Our target is the Holliday junction branch migration complex subunit RuvA, from Chloroflexota.

Target sequence: MIRLIRGTVIAHGKDHLVVEVANAVGLKIFVPEPTRTQAASGATIVLHTYLQVREDALNLFGFATEEELEIFELLLGVSGVGPKVALSTLSALSPDALRLALANNEPAVIARVPGIGKRTAEKIILELKDKVRESQAGLEALAAVADVDAEVIEALIALGYSVVEAQRAVQRLPKEATGVEERLRLALSQFSA

Starting binder sequence: NWRKRRRARELAAIMESLAIAYVRTKHLKGEIDGEEQGERLAAIQLAFGDAMREFLRIRRELQ

The predicted pose of the binder on its target:
């Protein structure tokens, strides 16, 4: 129903933003924690939205990207995963990190999300592994590099960097740097400069 | 601002240490035969990852 909202951030709540649309309507929109904290008061924001309709509530959930919204909707399809848990998942794990955990069959990564235990994490992997689109950039990055740099890229993604950031950092590394630790250390130094 | 630059260097150093600990823990886990110890090391590895992600968030907020 409501798939996109463009407006001005006028307030921050614990787990939501209030976004003013058309100088007339303030919408309460639940968002992932990174989206909430990165949204500056007074700034224009564009959110991809999901309207939850319940007998006793209308709740609007918003995401910075279509990819996040797609993952949110897929998570809602998993038994035992409601909107709060799905939102927590996207607060704790980037789409790239989630895809990596699914591809590697790592339920322990998903189980770190508040509200997700080991059994629910295993169910998420089982049900989403075939449904979540693989990042073409992530596949190309891993296929194009030696085993050492694939491990560096995977570590950077797990630690919160995007595939693009990780790939770029690794491509700039000198050939003299060998081993996962040295190459990881040098890649990280590029982000702090 | 020299204080801002010093803070940025301190943060980068902490994040580097966490990232290296993450990878070293992963490798140690691969060398251990015990299932219970392997699960414990996996939890520790993920804790380093959690800490790193929080520092990354803080750094991005301070920019």
């Amino acid at each position: 129903m409501i798939r996109l909202i463009r407006g001005t951030v006028i307030a921050h709540g614990k787990d939501h933003l209030v976004v003013e649309v058309a100088n007339a309507v303030g919408l309460k929109i639940f968002v992932p924690e990174p989206t909430r904290t990165q949204a500056a008061s007074g700034a224009t924001i564009v959110l991809h939205t999901y309207l939850q309709v319940r007998e006793d509530a209308l709740n609007l959930f918003g995401f910075a990207t279509e990819e996040e919204l797609e993952i949110f909707e897929l998570l809602l399809g998993v038994s035992g995963v409601g909107p709060k848990v799905a939102l927590s998942t996207l607060s704790a794990l980037s789409p790239d990190a989630l895809r990596l955990a699914l591809a590697n069959n790592e339920p322990a990564v998903i189980a770190r999300v508040p509200g997700i235990g080991k059994r629910t994490a295993e169910k998420i992997i089982l049900e989403l592994k075939d449904k979540v689109r693989e990042s073409q950039a992530g596949l190309e990055a891993l296929a194009a590099v030696a085993d050492v740099d694939a491990e560096v890229i995977e570590a950077l993604i797990a630690l919160g960097y995007s595939v693009v950031e990780a790939q770029r950092a690794v491509q700039r590394l000198p050939k003299e740097a060998t081993g996962v630790e040295e190459r990881l250390r040098l890649a990280l130094s590029q982000f702090s400069a | 601002n020299w204080r801002k630059r010093r803070r940025a260097r301190e943060l980068a150093a902490i994040m580097e240490s966490l990232a290296i600990a993450y990878v070293r823990t992963k490798h140690l886990k691969g060398e251990i035969d015990g299932e219970e110890q392997g699960e414990r090391l996996a939890a520790i590895q993920l804790a380093f990852g959690d800490a790193m992600r929080e520092f990354l968030r803080i750094r991005r907020e301070l920019q």

Every structure and outcome here comes from a computed prediction of the interface, and none has been measured.

## Mutant 1: R24Q and L56F

Bearing R24Q and L56F, the binder is predicted to bind far less strongly than the starting design. On its first helix, Arg24 forms a salt bridge with the target's Glu181, which glutamine reduces to a hydrogen bond. On its second helix, Phe56 lies against the target's Gly160 and Tyr161, just as leucine does. Nearby, the binder's Arg53 and Arg59 lose their packing. Either edit could be responsible.

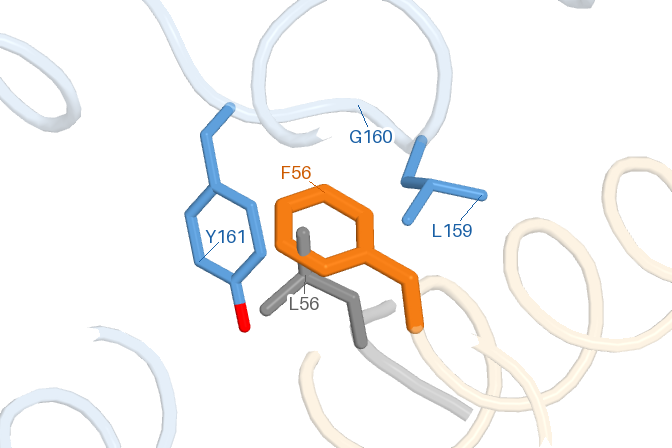
L56F beside Leu159, Gly160 and Tyr161, with the old side chain gray, the new one orange and the target's residues blue. Throughout, dashed lines are the polar contacts of just the one model drawn; the text counts only contacts that most of the models share.

## Mutant 2: L56Y

Now L56Y alone: predicted binding goes down sharply. Tyrosine keeps leucine's contacts, but again the binder's Arg53 comes off the target's Gly160, Arg59 comes off Phe191, and Lys26 loses its salt bridge to Glu151. Both aromatic rings at position 56 bring these same losses, so we can infer that their bulk disturbs how the binder sits.

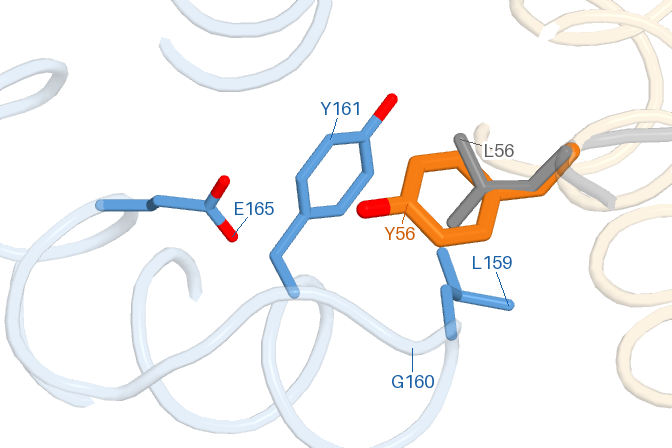
L56Y with the target's Leu159, Gly160, Tyr161 and Glu165.

## Mutant 3: A8L and M52K

The predicted affinity conferred by A8L and M52K exceeds that of the starting design. Binder position 8 has no lasting target contact before or after. At 52, methionine rests on the target's Leu159 and Tyr161, while lysine keeps Tyr161 and hydrogen-bonds to the Gly160 backbone. The pose also shifts, bringing the binder's Phe48 onto Leu159 and letting Gln45 bond to the Ala158 backbone. We cannot divide the credit between the edits, and both go forward into the working design.

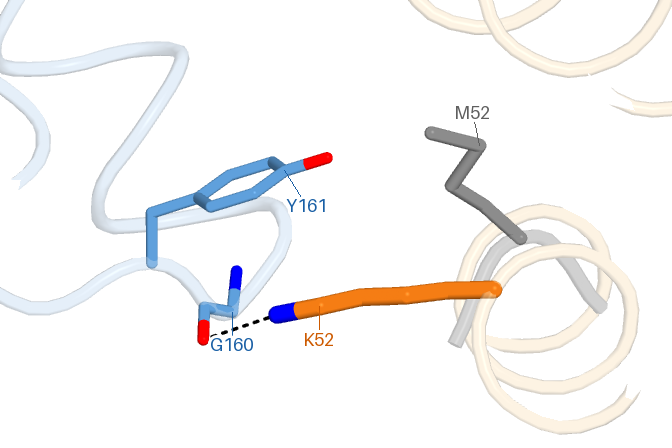
M52K with the target's Gly160 and Tyr161, the old binder overlaid on the new pose.

## Mutant 4: F48Y and K52R

Our model estimates that F48Y and K52R together leave binding about the same. The binder's Phe48 sits against the target's Leu159, Tyr161 and Leu188; tyrosine gives up Leu188 but adds a hydrogen bond to Tyr161. Arg52 reproduces lysine's contacts. Both swaps preserve the basic chemistry, a ring and a long hydrogen-bond donor, which may explain the tolerance. We keep the working design.

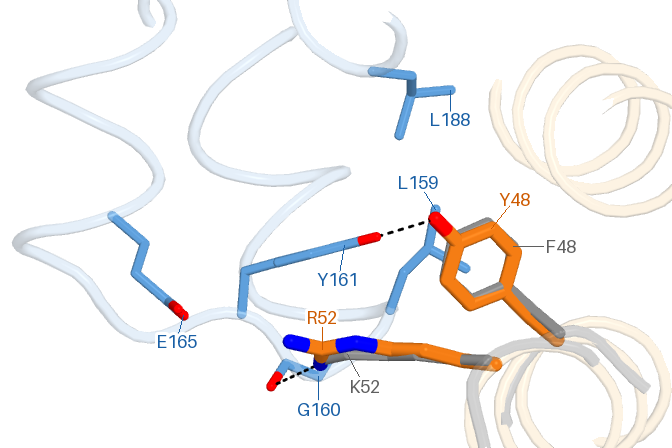
F48Y and K52R among the target's Leu159, Gly160, Tyr161, Glu165 and Leu188.

## Mutant 5: F48L and F55V

The mutant with F48L and F55V is predicted to bind far worse. In the working design, Phe48 covers the target's hydrophobic patch around Leu159, and Phe55 leans on the target's Ser192. Smaller side chains may leave too little surface to seat the second helix. That is only a guess, because the prediction cannot place this mutant reliably, and we drop both edits.

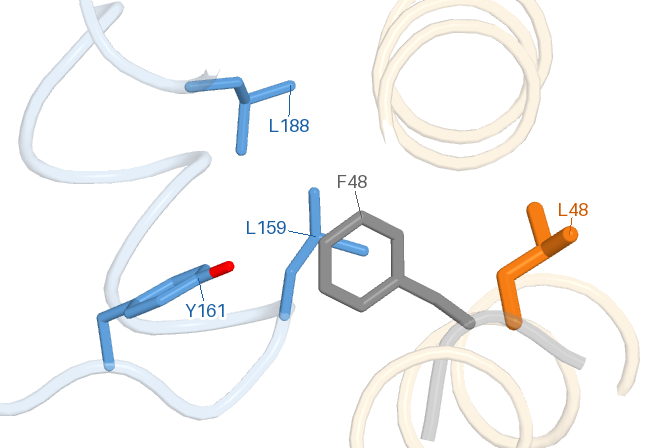
F48L overlaid on the earlier pose, with the target's Leu159, Tyr161 and Leu188.

## Mutant 6: M15F and E16G

With M15F and E16G, the binder's predicted strength is essentially unchanged. Its position 15 only grazes the target, as methionine or phenylalanine. Glycine at 16 gives up a salt bridge and packing with the target's Arg185. Elsewhere, the binder's Glu35 pairs with the target's Lys118, Ala42 meets Arg112, and Lys26 switches from Glu154 to Glu106. These changes may offset the loss. Neither edit is kept.

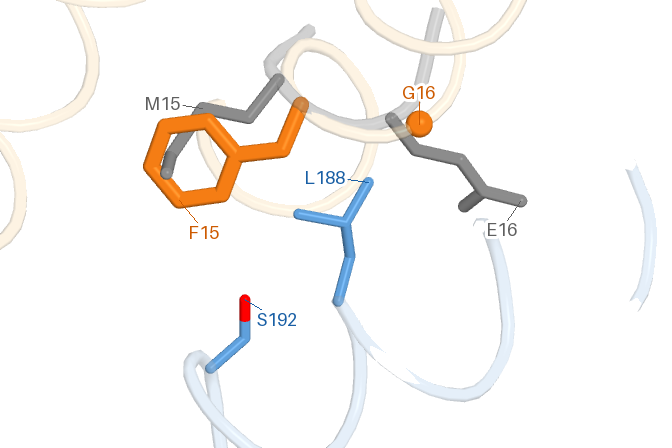
E16G and M15F near the target's Leu188 and Ser192, the old binder overlaid on the new pose.

## Mutant 7: F48K

For F48K, computed binding falls steeply. Lysine still lies along the target's Leu159 and Tyr161, and even hydrogen-bonds to the backbone of the former and to the latter, but it loses Leu188. Tyr48 also lost Leu188, in a mutant that held steady. So the likelier problem is replacing a broad ring with a thin, charged chain on a hydrophobic patch.

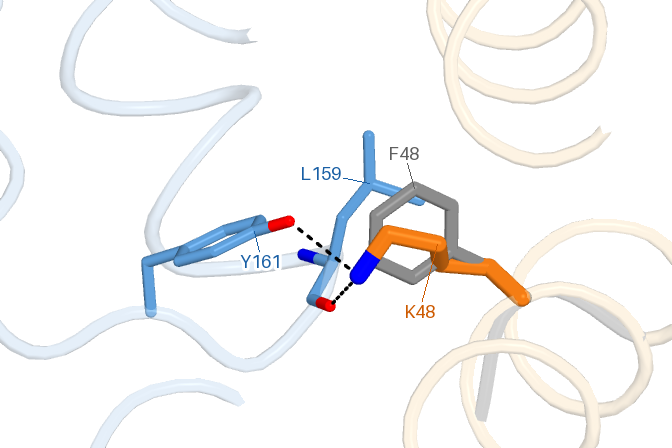
F48K with the target's Leu159 and Tyr161, the old binder overlaid on the new pose.

## Mutant 8: K52L

The modelled affinity with K52L trails that of the working design. Leucine keeps the packing on the target's Tyr161 but has no side-chain donor for the Gly160 backbone. Lysine and arginine both supply one, which suggests that this exposed piece of loop rewards a hydrogen bond on top of hydrophobic contact. Lys52 stays.

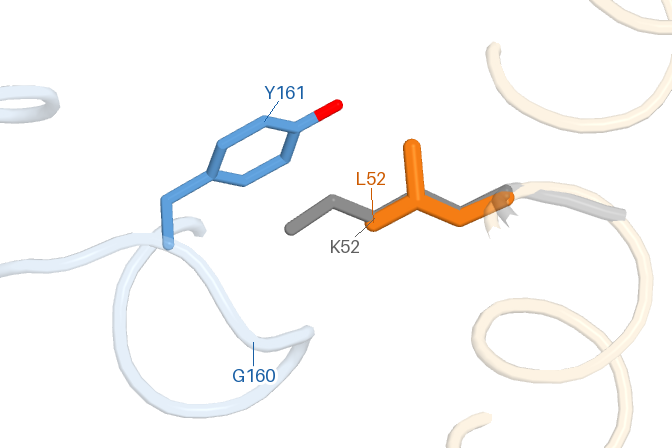
K52L beside the target's Gly160 and Tyr161.

## Mutant 9: M15W and A19Y

Our model estimates that M15W and A19Y greatly diminish binding. In the working design, Met15 skims the target's Tyr161 and Leu188, while little Ala19 fits against the target's Leu184. Large rings here could crowd the first helix away from the target. With no trustworthy pose for this mutant, however, we cannot confirm a clash or single out an edit.

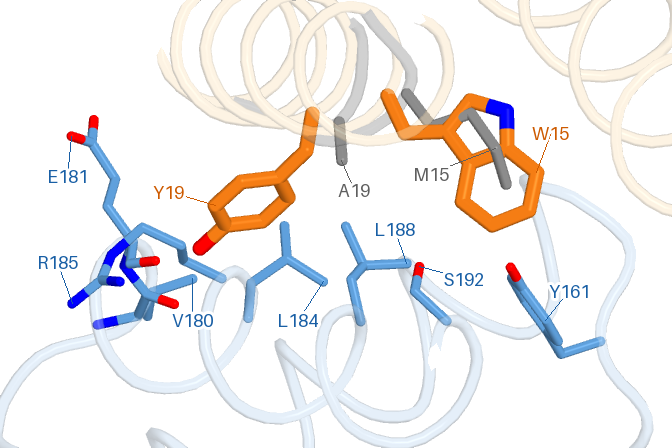
A19Y and M15W overlaid on the earlier pose, with target residues including Tyr161, Leu184, Arg185 and Leu188.

## Mutant 10: R59K

The R59K mutant is predicted to bind better. Late in the binder's second helix, Arg59 hydrogen-bonds to the backbone of the target's Phe191; lysine bonds instead to that of Ala193, at the end of the chain. The binder's Lys26 also gains a salt bridge to Glu106, while Ala42 settles on Arg112 and Gln45 on Ala158. The charge is unchanged, so lysine's shorter, slimmer shape may allow a better fit. R59K joins A8L and M52K in the working design.

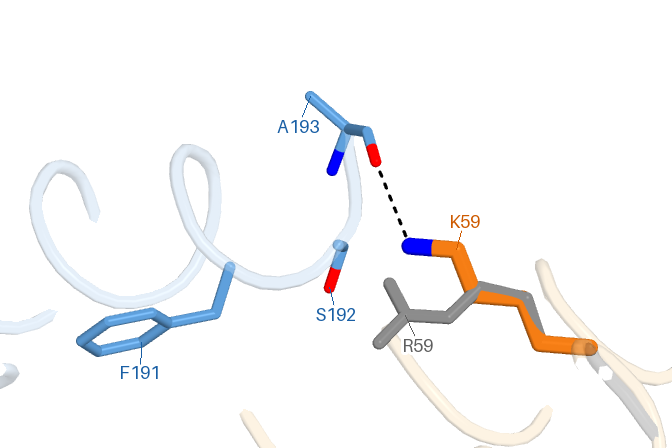
R59K with the target's Phe191, Ser192 and Ala193, the old binder overlaid on the new pose.

## Mutant 11: Y22I

Carrying Y22I, the binder is expected to bind less strongly. Tyr22, on its first helix, spreads across the target's Ala155, Ala158 and Leu159, whereas isoleucine reaches only Leu159. The binder's Lys52 also loses its bond to Gly160, although Ala19 gains contact with Leu188. Those small alanines seem to leave a space that a ring fills better. We keep tyrosine.

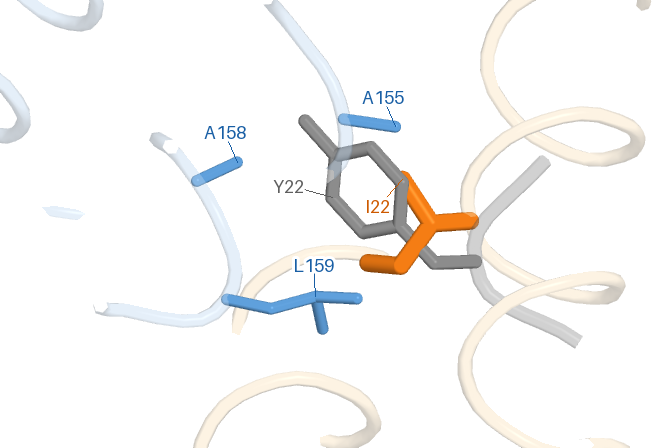
Y22I against the target's Ala155, Ala158 and Leu159.

## Mutant 12: H27E and K59W

Take H27E with K59W: predicted binding goes down. The binder's His27 packs and hydrogen-bonds with the target's Glu151, while glutamate puts a negative charge near both Glu151 and Glu181. Trp59 loses lysine's backbone bond and merely brushes the target's Ala193. Repulsion and the missing bond are both plausible causes, and this pair cannot separate them.

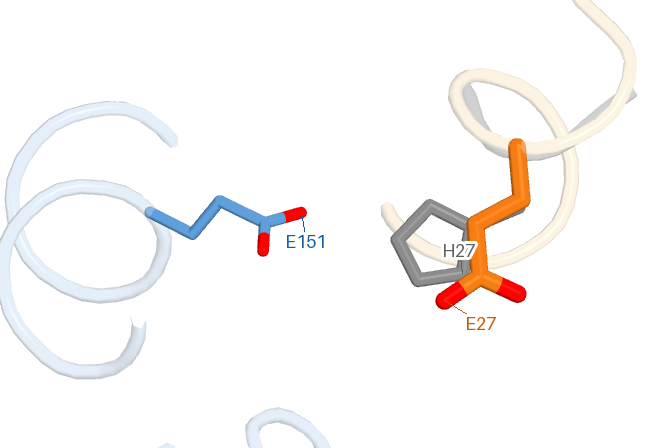
H27E next to the target's Glu151.

## Mutant 13: Q45K and K52L

The computed affinity with Q45K and K52L falls far below that of the working design. The binder's Gln45 nestles against the target's Val109 and Ala158 and bonds to the Ala158 backbone; lysine hardly makes contact. Leu52 again forfeits the Gly160 bond, and contacts at binder positions 26, 27 and 42 also drop away. K52L alone cost less, so Q45K probably adds to the damage, though that comparison used an earlier working design.

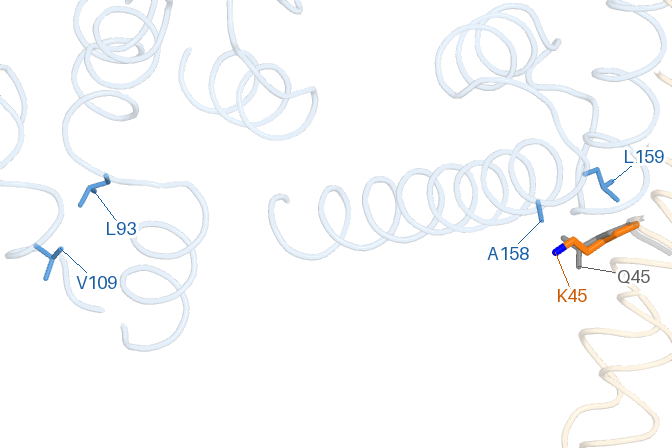
Q45K among the target's Leu93, Val109, Ala158 and Leu159.

## Mutant 14: E16W

Our model estimates that E16W weakens binding. Like the binder's Glu16, tryptophan lies against the target's Arg185, but it cannot form the salt bridge. That loss may matter, with one caution: Gly16 also lacked the bridge, and that mutant held level with a second edit and new contacts elsewhere. Glu16 stays.

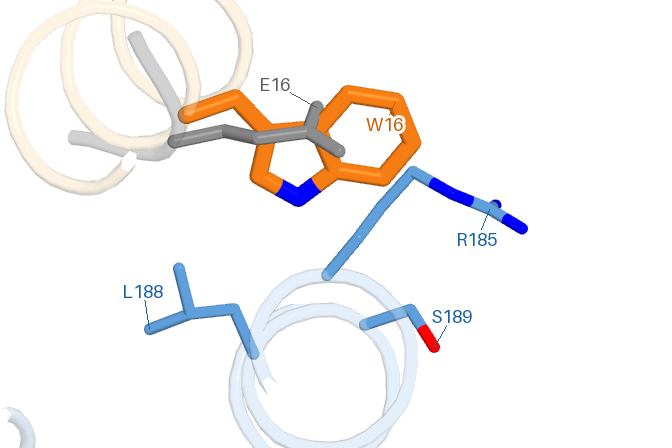
E16W with the target's Arg185, Leu188 and Ser189.

## Mutant 15: R53T

The R53T mutant is predicted to bind about as well. Arg53 reaches from the binder's second helix to the backbone of the target's Ser91, while the shorter threonine finds no consistent partner. The salt bridge from the binder's Lys26 to Glu106 also disappears. Apparently neither interaction contributes much, and the working design is unchanged.

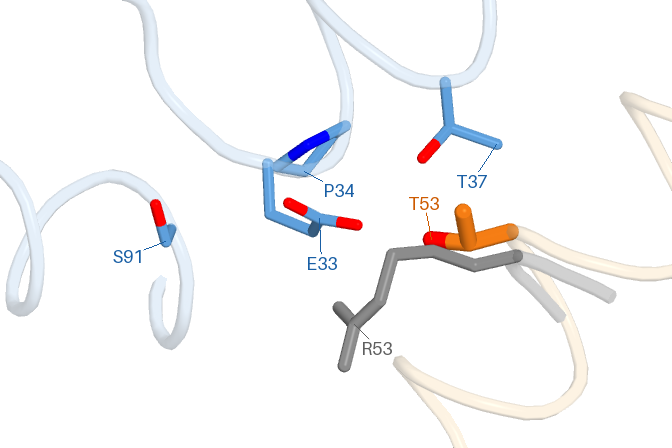
R53T with the target's Glu33, Pro34, Thr37 and Ser91.

## Mutant 16: Y22T

Bearing Y22T, the binder is predicted to bind far less strongly. Threonine leaves the target's Ala155 and Ala158 and only just reaches Leu159. The binder's Gln45 and Lys52 lose their backbone bonds, and Leu46 comes off the target's Arg112. From tyrosine to isoleucine to threonine, less hydrophobic surface gives a worse prediction, suggesting that this ring also steadies the neighboring helix's contacts.

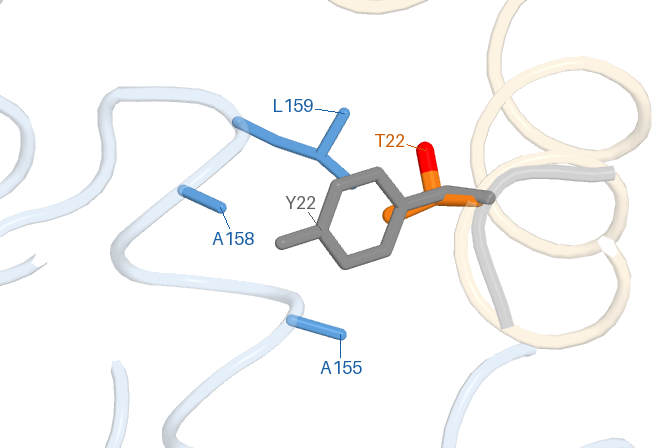
Y22T beside the target's Ala155, Ala158 and Leu159.

## Mutant 17: M15L

With M15L, modelled binding stays roughly where it is. Methionine lightly touches the target's Tyr161 and Leu188, and leucine just grazes Leu188. As with Phe15, this binder position seems too peripheral for a moderate hydrophobic swap to matter. We keep methionine.

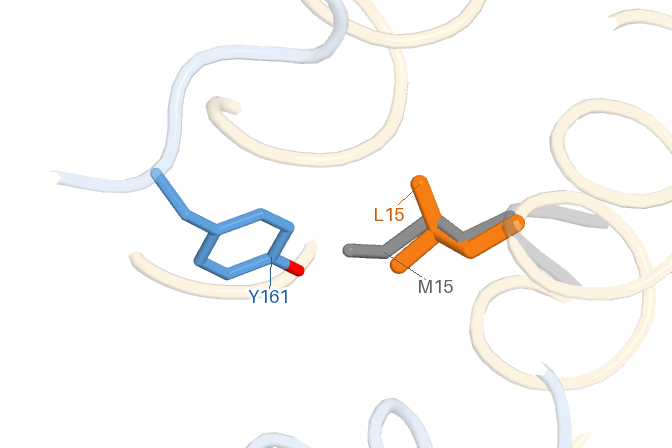
M15L near the target's Tyr161.

## Mutant 18: E16V

The affinity predicted for E16V trails that of the working design. Valine packs against the target's Arg185 and Leu188 but gives up the salt bridge. The contacts that arrived with R59K, at binder positions 26, 42 and 45, vanish too. As with tryptophan, hydrophobic packing seems a poor substitute for the charge pair, although the glycine mutant suggests the pair is not indispensable.

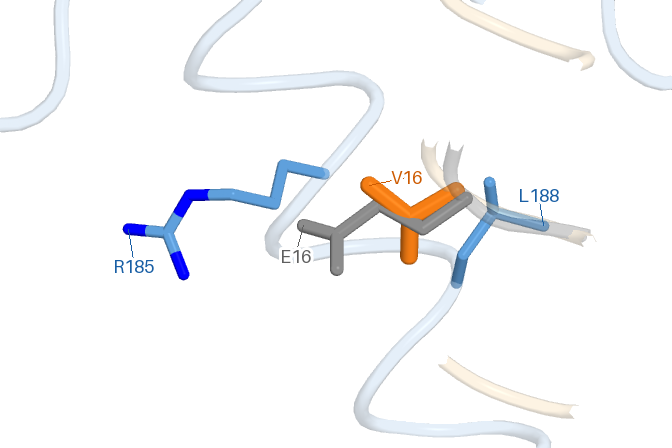
E16V with the target's Arg185 and Leu188.

## The final design

The best design overall is mutant 10, which carries A8L, M52K and R59K. It is predicted to bind far better than the start, with a confidently modelled interface.

Final binder sequence: NWRKRRRLRELAAIMESLAIAYVRTKHLKGEIDGEEQGERLAAIQLAFGDAKREFLRIKRELQ

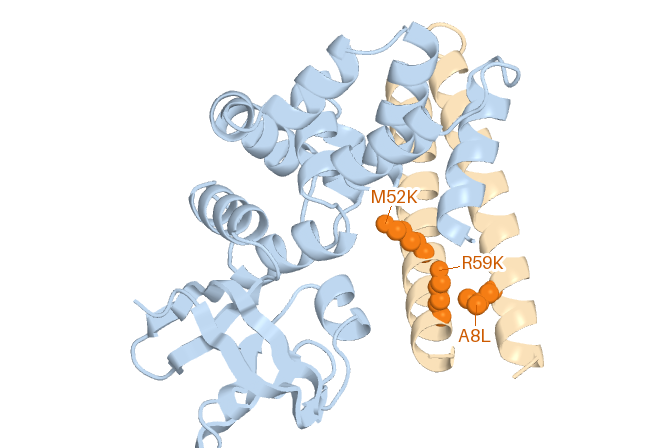
The whole final complex, with the target pale blue, the binder pale orange and the side chains that differ from the start as orange spheres.

So what does this target want? The predictions favor aromatic rings at binder positions 22 and 48, covering the target's hydrophobic surface around Leu159. They favor hydrogen-bond donors that reach its backbone: glutamine at 45 for Ala158, lysine or perhaps arginine at 52 for Gly160, and lysine at 59 for Ala193. Glutamate at 16, facing the target's Arg185, is preferred to valine or tryptophan. Ala19, Arg24, His27 and Phe55 are also worth keeping, though each was changed only alongside another edit. Binder positions 15 and 53 allow some freedom.

The predictions disfavor smaller side chains at 22, lysine at 48, leucine at 52 and, at least in the starting pose, aromatic rings at 56. More tentatively, they argue against bulk at 19, lysine at 45, and a negative charge at 27 facing the target's Glu151 and Glu181.